# Substitutions in a nanobody designed against ribosomal protein uS8

The target is small ribosomal subunit protein uS8 from an unclassified member of the Parcubacteria group.

Target sequence: MSDPIAQALTAVLNSQAVRKPTAKVVYSKINYAVCKILEQYGFVDGVERAGKKDKKYLEVTLKYGADRLGVIHTVRRVSKPGKRVYAGYRELHWPQGVLIVVSTPDGIMAAHEAKKKKLGGELICSVS

Starting nanobody (VHH), numbered sequentially along the chain: QVQLQESGGGLVQAGGSLRLSCAVSGSGFVINLMGWYRQAPGKQREFVASIASDGKLYYRDSVKGRFTISRDNAKNTVYLQMNSLKPEDTAVYYCNALIADNPGFDTLTIYWGQGTQVTVSS

Structure prediction before any mutation:
């Protein structure tokens, strides 16, 4: 059973660890949505589709902080194929500096936004 | 559970050699990537070299040809052979590793060692 989201997160962290300017991520609608949320919350600097018509990829521009180190330190895959994790909006909480990505009926969004909209859903991953 | 233990630093004359080692202890993890960074006084930490689990090697341009990174998978240990050392190589050298807590990971984390001092005298 494959996990394309885990593969995407691994590609981002591997590329960051060797100081690449970008990471190549396999395209999917879910991978795109997750990466855009990373961009929105300042964990990466850009997300663009790239590659040929039949070999589309996401080109993720990596962000390096003022100390010139990568800004992503830890990723956690919460829901996995074979083990899904859900929370109601009242149960959503997150430590400071931790982004939690949630799949809701209104789309994939950060836990902060989901709670404000009173939406629960599937917990996809956390990034810090 | 996961600990990185560096060794092999010290004082060496310019033109000399040192071999750094970093062992990752514990069990039940998968090491995606191991590598070395360094930090000179008053400067920011900079990338030196990395080796991925598939054997792919990455080097900072200024050390290419002088430094060689390798790993011993049986010992979960990465080595940095540093030849033709220059005073400009003087720094604290930090080991790092990108480690998954199991195959297919629940958590994927960058771990750092405490650093080992390398001093190259002229």
């Amino acid at each position: 059973m494959s996990d394309p989201i885990a593969q995407a997160l691994t590609a981002v962290l591997n590329s960051q660890a060797v100081r690449k300017p970008t990471a190549k991520v396999v395209y999917s609608k879910i991978n795109y949505a997750v990466c855009k949320i990373l961009e929105q919350y300042g964990f990466v600097d850009g997300v663009e589709r790239a590659g040929k018509k039949d070999k589309k990829y996401l080109e993720v521009t990596l962000k390096y902080g003022a100390d010139r180190l990568g800004v992503i330190h830890t990723v956690r895959r919460v829901s996995k194929p074979g083990k899904r994790v859900y929370a109601g909006y009242r149960e959503l909480h997150w430590p400071q500096g931790v982004l939690i990505v949630v799949s809701t009926p209104d789309g994939i969004m950060a836990a902060h936004e989901a709670k404000k909209k009173k939406l629960g859903g599937e917990l996809i991953c956390s990034v810090s | 559970q996961v600990q990185l233990q560096e060794s092999g630093g010290g004082l060496v004359q310019a033109g000399g050699s040192l071999r750094l080692s970093c062992a990752v202890s514990g069990s039940g993890f998968v090491i995606n990537l191991m590598g070395w960074y360094r930090q000179a006084p008053g400067k920011q930490r900079e990338f030196v070299a990395s080796i991925a689990s598939d054997g792919k090697l990455y080097y900072r341009d200024s050390v290419k040809g002088r430094f060689t990174i390798s790993r011993d998978n049986a010992k979960n240990t990465v080595y940095l052979q540093m030849n033709s050392l220059k005073p400009e190589d003087t720094a604290v050298y930090y080991c790092n590793a990108l480690i998954a807590d199991n195959p297919g990971f629940d958590t994927l984390t960058i771990y750092w060692g405490q650093g080992t001092q390398v001093t190259v005298s002229s």

All structures and effects on binding described here are computed predictions that have not been tested by experiment.

## The CDR3 loop and the surface around target Val18

Round 1 introduces N102S in CDR3, and the variant ranks higher than the starting design. Neither Asn102 nor the serine that replaces it keeps a steady contact with the target, so the contacts do not explain the gain. An effect of the smaller polar side chain on the loop's own shape is one possibility. The N102S variant becomes the parent sequence, on which further substitutions are made.

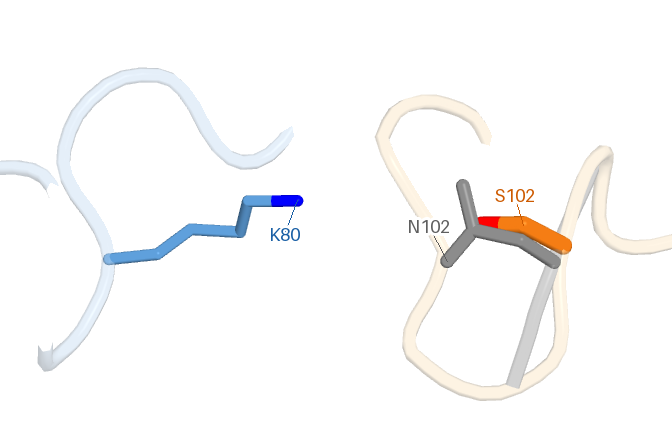
Close-up of N102S, with the old side chain in gray, the new one in orange and target Lys80 in blue. Here and below, any dashes link polar atoms that lie close in one sampled model; the description keeps to bonds found in a majority of the models.

In round 2, the CDR2 substitution Y58P ranks far lower than the parent sequence and is discarded. Tyr58 rests against Val18 in a target helix, and proline still touches that residue. Binder Phe105 even picks up a contact with target Arg77, so no lost partner accounts for the drop. Proline offers less surface than tyrosine, lacks a backbone NH and restricts the main chain, which may disturb this part of the nanobody.

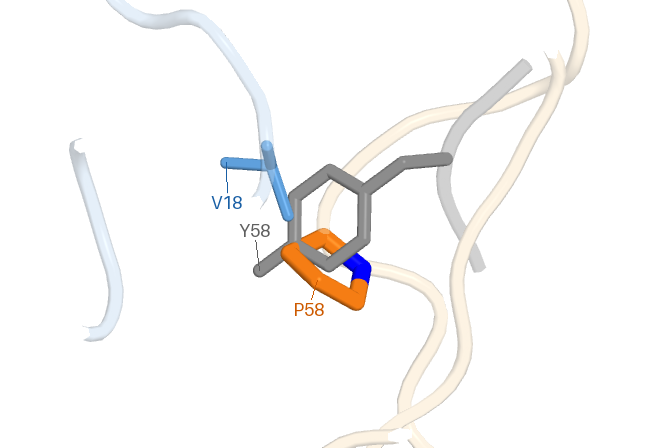
Y58P beside target Val18, with the old binder superimposed on the new pose.

Round 3 combines CDR2 and CDR3 substitutions in Y58R/F105L, which ranks far lower. In the parent sequence, Tyr58 covers target Val18 while Phe105 lies against target Ala6 and Val75. The variant cannot be placed reliably on the target, so its contacts are unknown. Exchanging one aromatic ring for a charged chain and another for a smaller aliphatic group plausibly suits these nonpolar patches poorly, but the two effects cannot be separated. Neither substitution is kept.

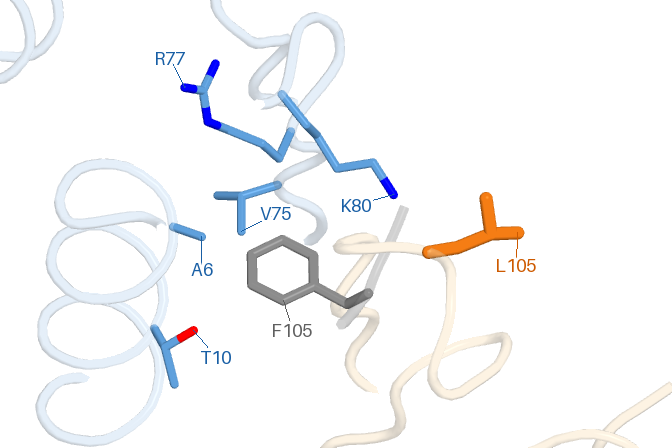
F105L with target Ala6, Thr10, Val75, Arg77 and Lys80.

With G104D in CDR3, the round 4 variant ranks far lower, and glycine stays. Neither residue at position 104 engages the target consistently, leaving the result without a direct explanation at the interface. Glycine can adopt backbone angles that other residues disfavor, and the loop may need that freedom to position the adjacent Phe105.

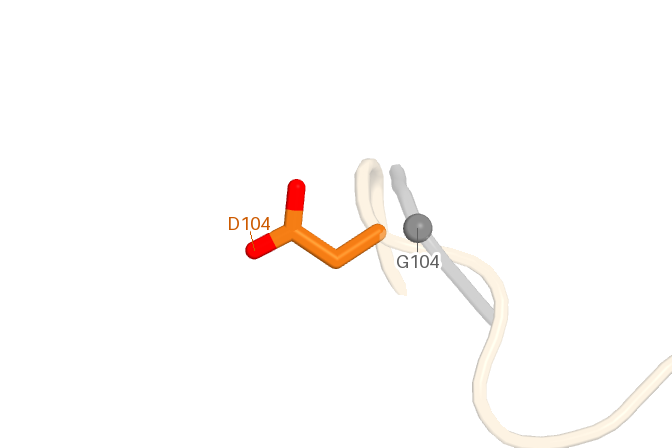
Close-up of G104D, with no target residue near enough to be drawn.

Round 5 tests L33M/L98Q, in CDR1 and CDR3 respectively, and the pair ranks far lower. Both leucines face the target helix, Leu33 at Val18 and Leu98 at Leu13 and Asn14. After the change, no dependable binding arrangement emerges. Placing a polar amide against target Leu13 could be costly, although the more flexible methionine may also contribute. The parent sequence still carries only N102S.

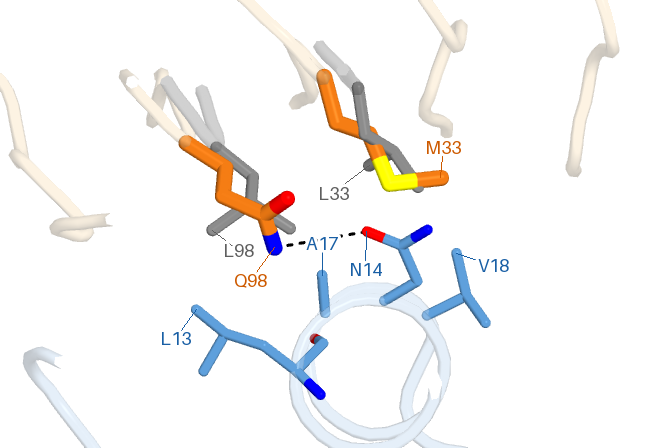
L33M/L98Q with target Leu13, Asn14, Ala17 and Val18.

## CDR3 along the target strand

In round 6, I110Q in CDR3 ranks higher than the parent sequence. Ile110 forms a main-chain hydrogen bond with target His73, part of a strand-like pairing that also joins binder Leu108 to target Val75 and binder Asp106 to target Arg77. Gln110 preserves that bond and adds another to the backbone of target Ile72. The gain may come from its amide, which can satisfy a polar backbone group as the isoleucine side chain cannot. I110Q is carried forward with N102S.

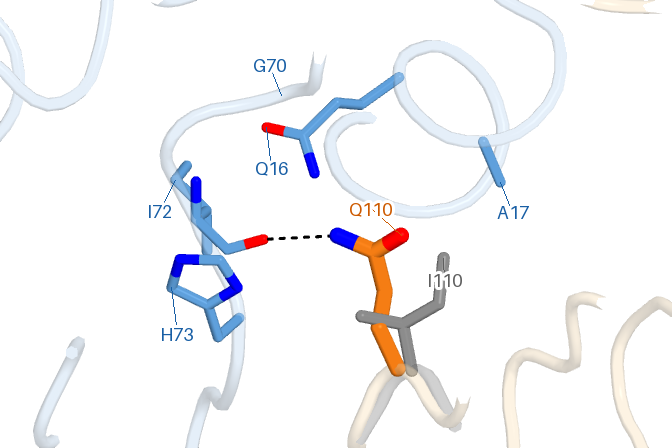
I110Q among target Gln16, Ala17, Gly70, Ile72 and His73.

Two CDR3 substitutions, G104S/L108T, make up round 7 and together rank far lower. Gly104 only grazes target Lys80, and Ser104 has no lasting contact. Leu108 bridges the target's helix and strand, touching Thr10, Leu13 and Val75. Thr108 retains the main-chain bond to target Val75, but its packing shrinks to Leu13 alone.

Elsewhere, binder Phe105 leaves target Ala6 and binder Gln110 loses its bond to target Ile72. New contacts from binder Leu98 to target Ala17 and from binder Thr107 to target Arg76 evidently do not compensate. Threonine is probably too short and polar to stand in for leucine, but replacing Gly104 was enough to do harm in round 4, so either change could be responsible. Both are dropped.

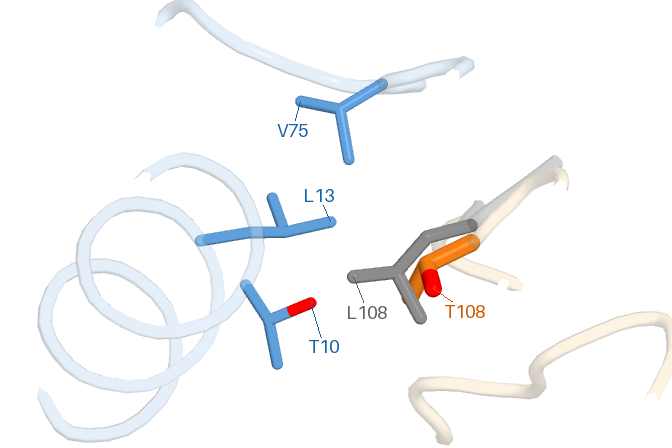
L108T with target Thr10, Leu13 and Val75.

Round 8 makes the single substitution L108F, which ranks far lower. Where leucine fits against target Thr10, Leu13 and Val75, phenylalanine leaves the complex without a well-defined arrangement. Since both side chains are nonpolar, the site appears to select for size and shape as well. A rigid ring may not fit while the main chain stays paired with the target strand. Leu108 is retained.

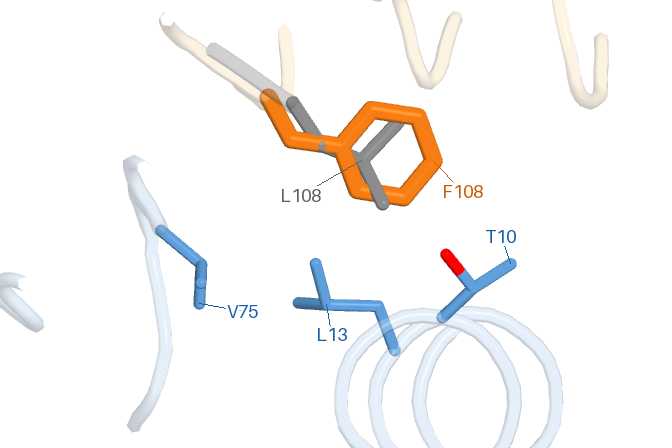
L108F beside target Thr10, Leu13 and Val75.

The round 9 variant, G104Q/L108W, also ranks far lower and is set aside. The light touch of Gly104 on target Lys80 and the helix-to-strand packing of Leu108 give way to a model too uncertain to interpret. Tryptophan is bulkier than phenylalanine, so crowding would be consistent with round 8, though the simultaneous loss of glycine prevents a firm assignment.

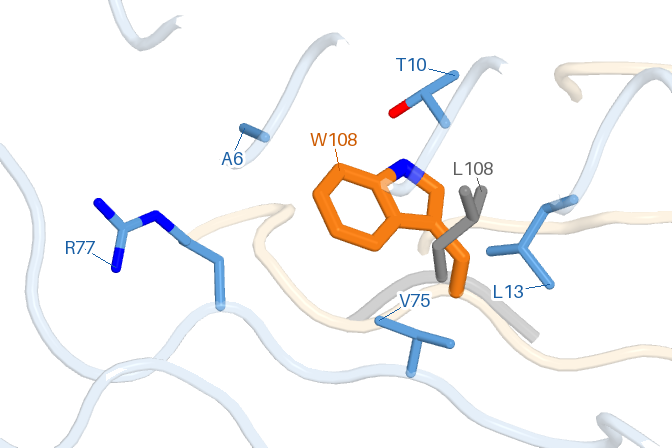
L108W with target Ala6, Thr10, Leu13, Val75 and Arg77.

## The target helix and its neighboring strand

Round 10 places A52F in CDR2, and the design ranks higher. Ala52 has no stable partner on the target, whereas Phe52 reaches Asn14 and Val18 on the target helix. Nearby, binder Leu33 shifts from target Val18 to Ala17, and binder Tyr58 gains a contact with target Lys20. The ring likely helps by covering helix surface that a methyl group cannot reach. Binder Gln110 loses its hydrogen bond to target Ile72, suggesting that this bond is dispensable here. A52F joins the parent sequence.

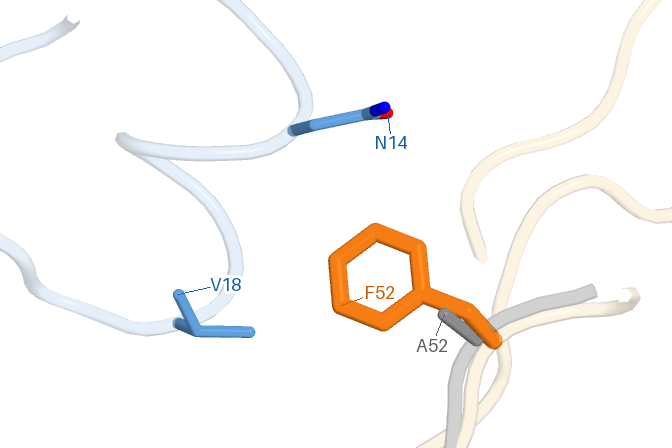
A52F with target Asn14 and Val18.

In round 11, L108R in CDR3 ranks far lower and is not adopted. Leucine's contacts with target Thr10, Leu13 and Val75 are largely hydrophobic, and the arginine variant yields no trustworthy placement. Arginine is both longer and charged, so fitting it here would probably cause crowding and strip water from its guanidinium group.

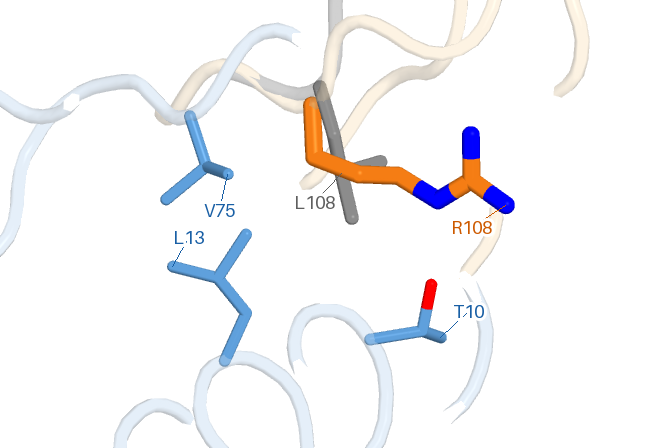
L108R next to target Thr10, Leu13 and Val75.

Round 12 pairs CDR1 and CDR3 substitutions in L33G/Q110M, and the combination ranks higher. Leu33 had been touching target Ala17, and Gly33 makes no persistent contact. Met110 keeps the main-chain bond that glutamine made with target His73 and now lies against Ala17 itself. Coverage of that alanine thus passes from CDR1 to CDR3. A flexible, nonpolar methionine may suit this small hydrophobic surface, and removing the leucine might leave more room for binder Phe52, but neither effect is isolated. Both substitutions enter the parent sequence.

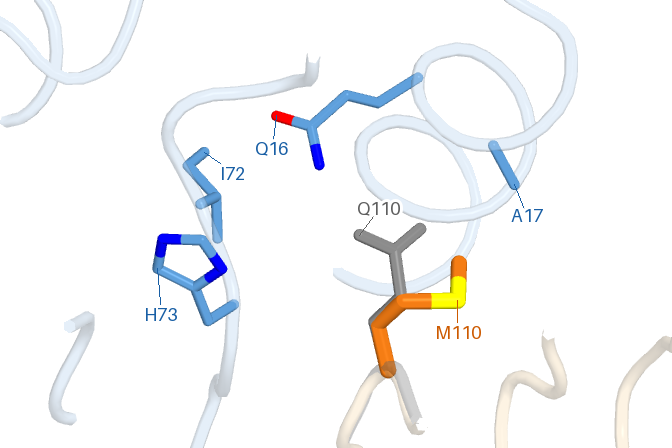
Q110M with target Gln16, Ala17, Ile72 and His73.

For Y58S/D106I, spanning CDR2 and CDR3 in round 13, the ranking is far lower. In the parent sequence, Tyr58 lies across target Val18 and Lys20, while Asp106 pairs with the backbone of target Arg77 and forms a salt bridge with target Lys80. The variant's position on the target is unresolved. Serine lacks the ring's packing surface and isoleucine cannot form a salt bridge, so either loss, or both, could underlie the result. The parent sequence is unchanged.

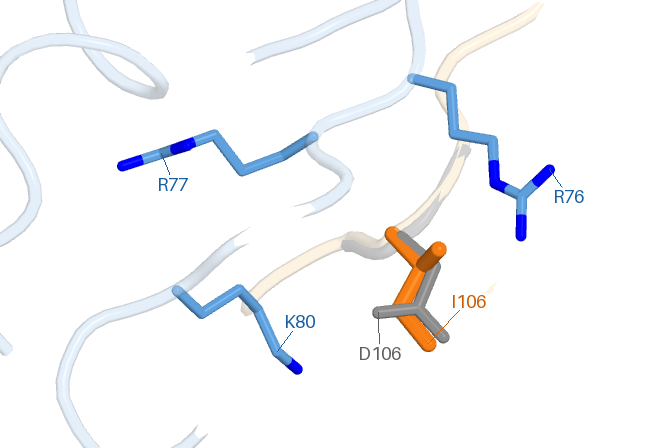
D106I with target Arg76, Arg77 and Lys80.

Round 14 brings F105Y/L108A into CDR3, and it too ranks far lower. Phe105 normally meets target Ala6 and Val75, beside the contacts of Leu108 with target Thr10, Leu13 and Val75. No reliable complex is obtained for the variant. Alanine would be expected to leave a gap in this cluster, and tyrosine adds a hydroxyl near nonpolar surface, though their separate costs are unknown. Neither is carried forward.

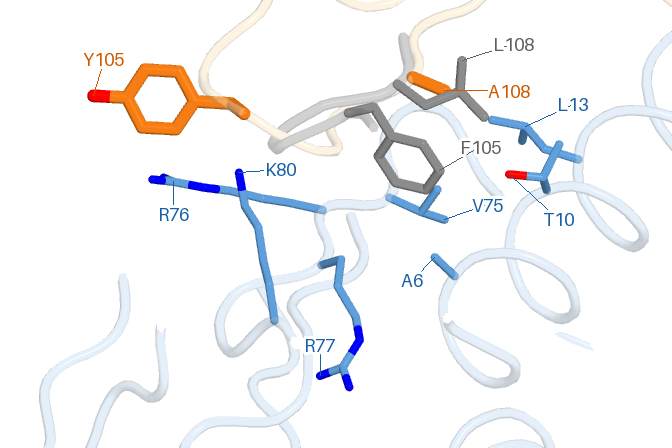
F105Y/L108A with nearby target residues, including Ala6, Thr10, Leu13 and Val75.

In round 15, the CDR2 substitution F52Y ranks far lower than the parent sequence. Tyr52 keeps the packing of phenylalanine against target Asn14 and Val18 and adds a hydrogen bond to the Asn14 backbone, so the contacts alone do not account for the fall. Removing water from the hydroxyl may cost more than the new bond returns, or the ring may have to sit less favorably. Phe52 remains.

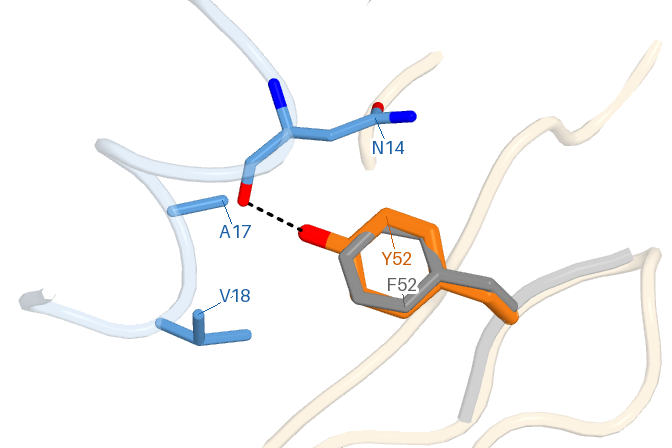
F52Y with target Asn14, Ala17 and Val18.

## The interface as a whole

The best design is the one obtained in round 12. It carries L33G/A52F/N102S/I110M relative to the starting nanobody, ranks far higher than that design, and has a confidently predicted interface.

Final sequence: QVQLQESGGGLVQAGGSLRLSCAVSGSGFVINGMGWYRQAPGKQREFVASIFSDGKLYYRDSVKGRFTISRDNAKNTVYLQMNSLKPEDTAVYYCNALIADSPGFDTLTMYWGQGTQVTVSS

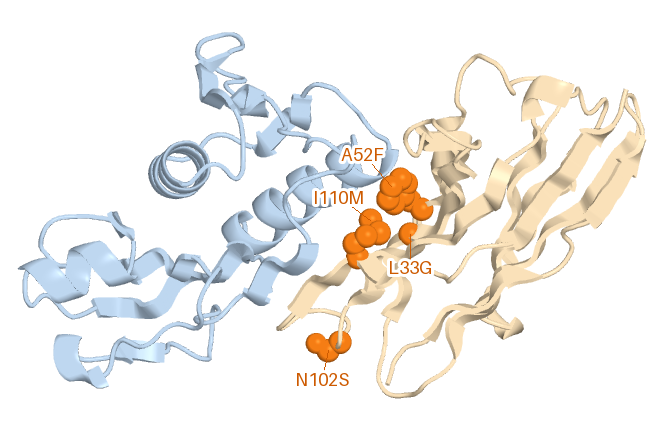
The whole final complex, with the target in pale blue, the binder in pale orange and the side chains that differ from the start as orange spheres.

The predictions favor a CDR3 that pairs with the target strand, with the main chain of binder positions 106, 108 and 110 bonded to target Arg77, Val75 and His73. Leucine at 108 is the clearest side-chain preference. Phenylalanine and arginine each rank far lower on their own, as do the double variants containing threonine, tryptophan or alanine. Nonpolar Leu98 and Phe105 extend the packing, and acidic Asp106 meets target Lys80, although these positions were changed only alongside others. At 110, the favored designs carry a long, flexible glutamine or methionine. Further modeled hydrogen bonds link binder Asn32, Thr109 and the Gly104 backbone to target Asn14, Thr74 and Lys80, respectively.

Over the target helix, the predictions favor aromatic cover for Val18 from binder Phe52 and Tyr58, while position 33 can be as small as glycine when Met110 is present. The framework, which was not varied, completes the site. Its Phe47 lies against target Val18 and Arg19, its Tyr37 and Gln44 bond to the backbones of target Ala17 and Ala66, and its Tyr37, Arg45 and Trp112 gather around target Leu69.

The changes to avoid, according to the predictions, are an aromatic or positively charged residue at binder position 108, proline at 58, tyrosine at 52, and aspartate or possibly any other replacement for Gly104. Overall, they favor closely fitted nonpolar side chains around an intact backbone pairing, and an extra hydrogen bond does not by itself ensure stronger predicted binding.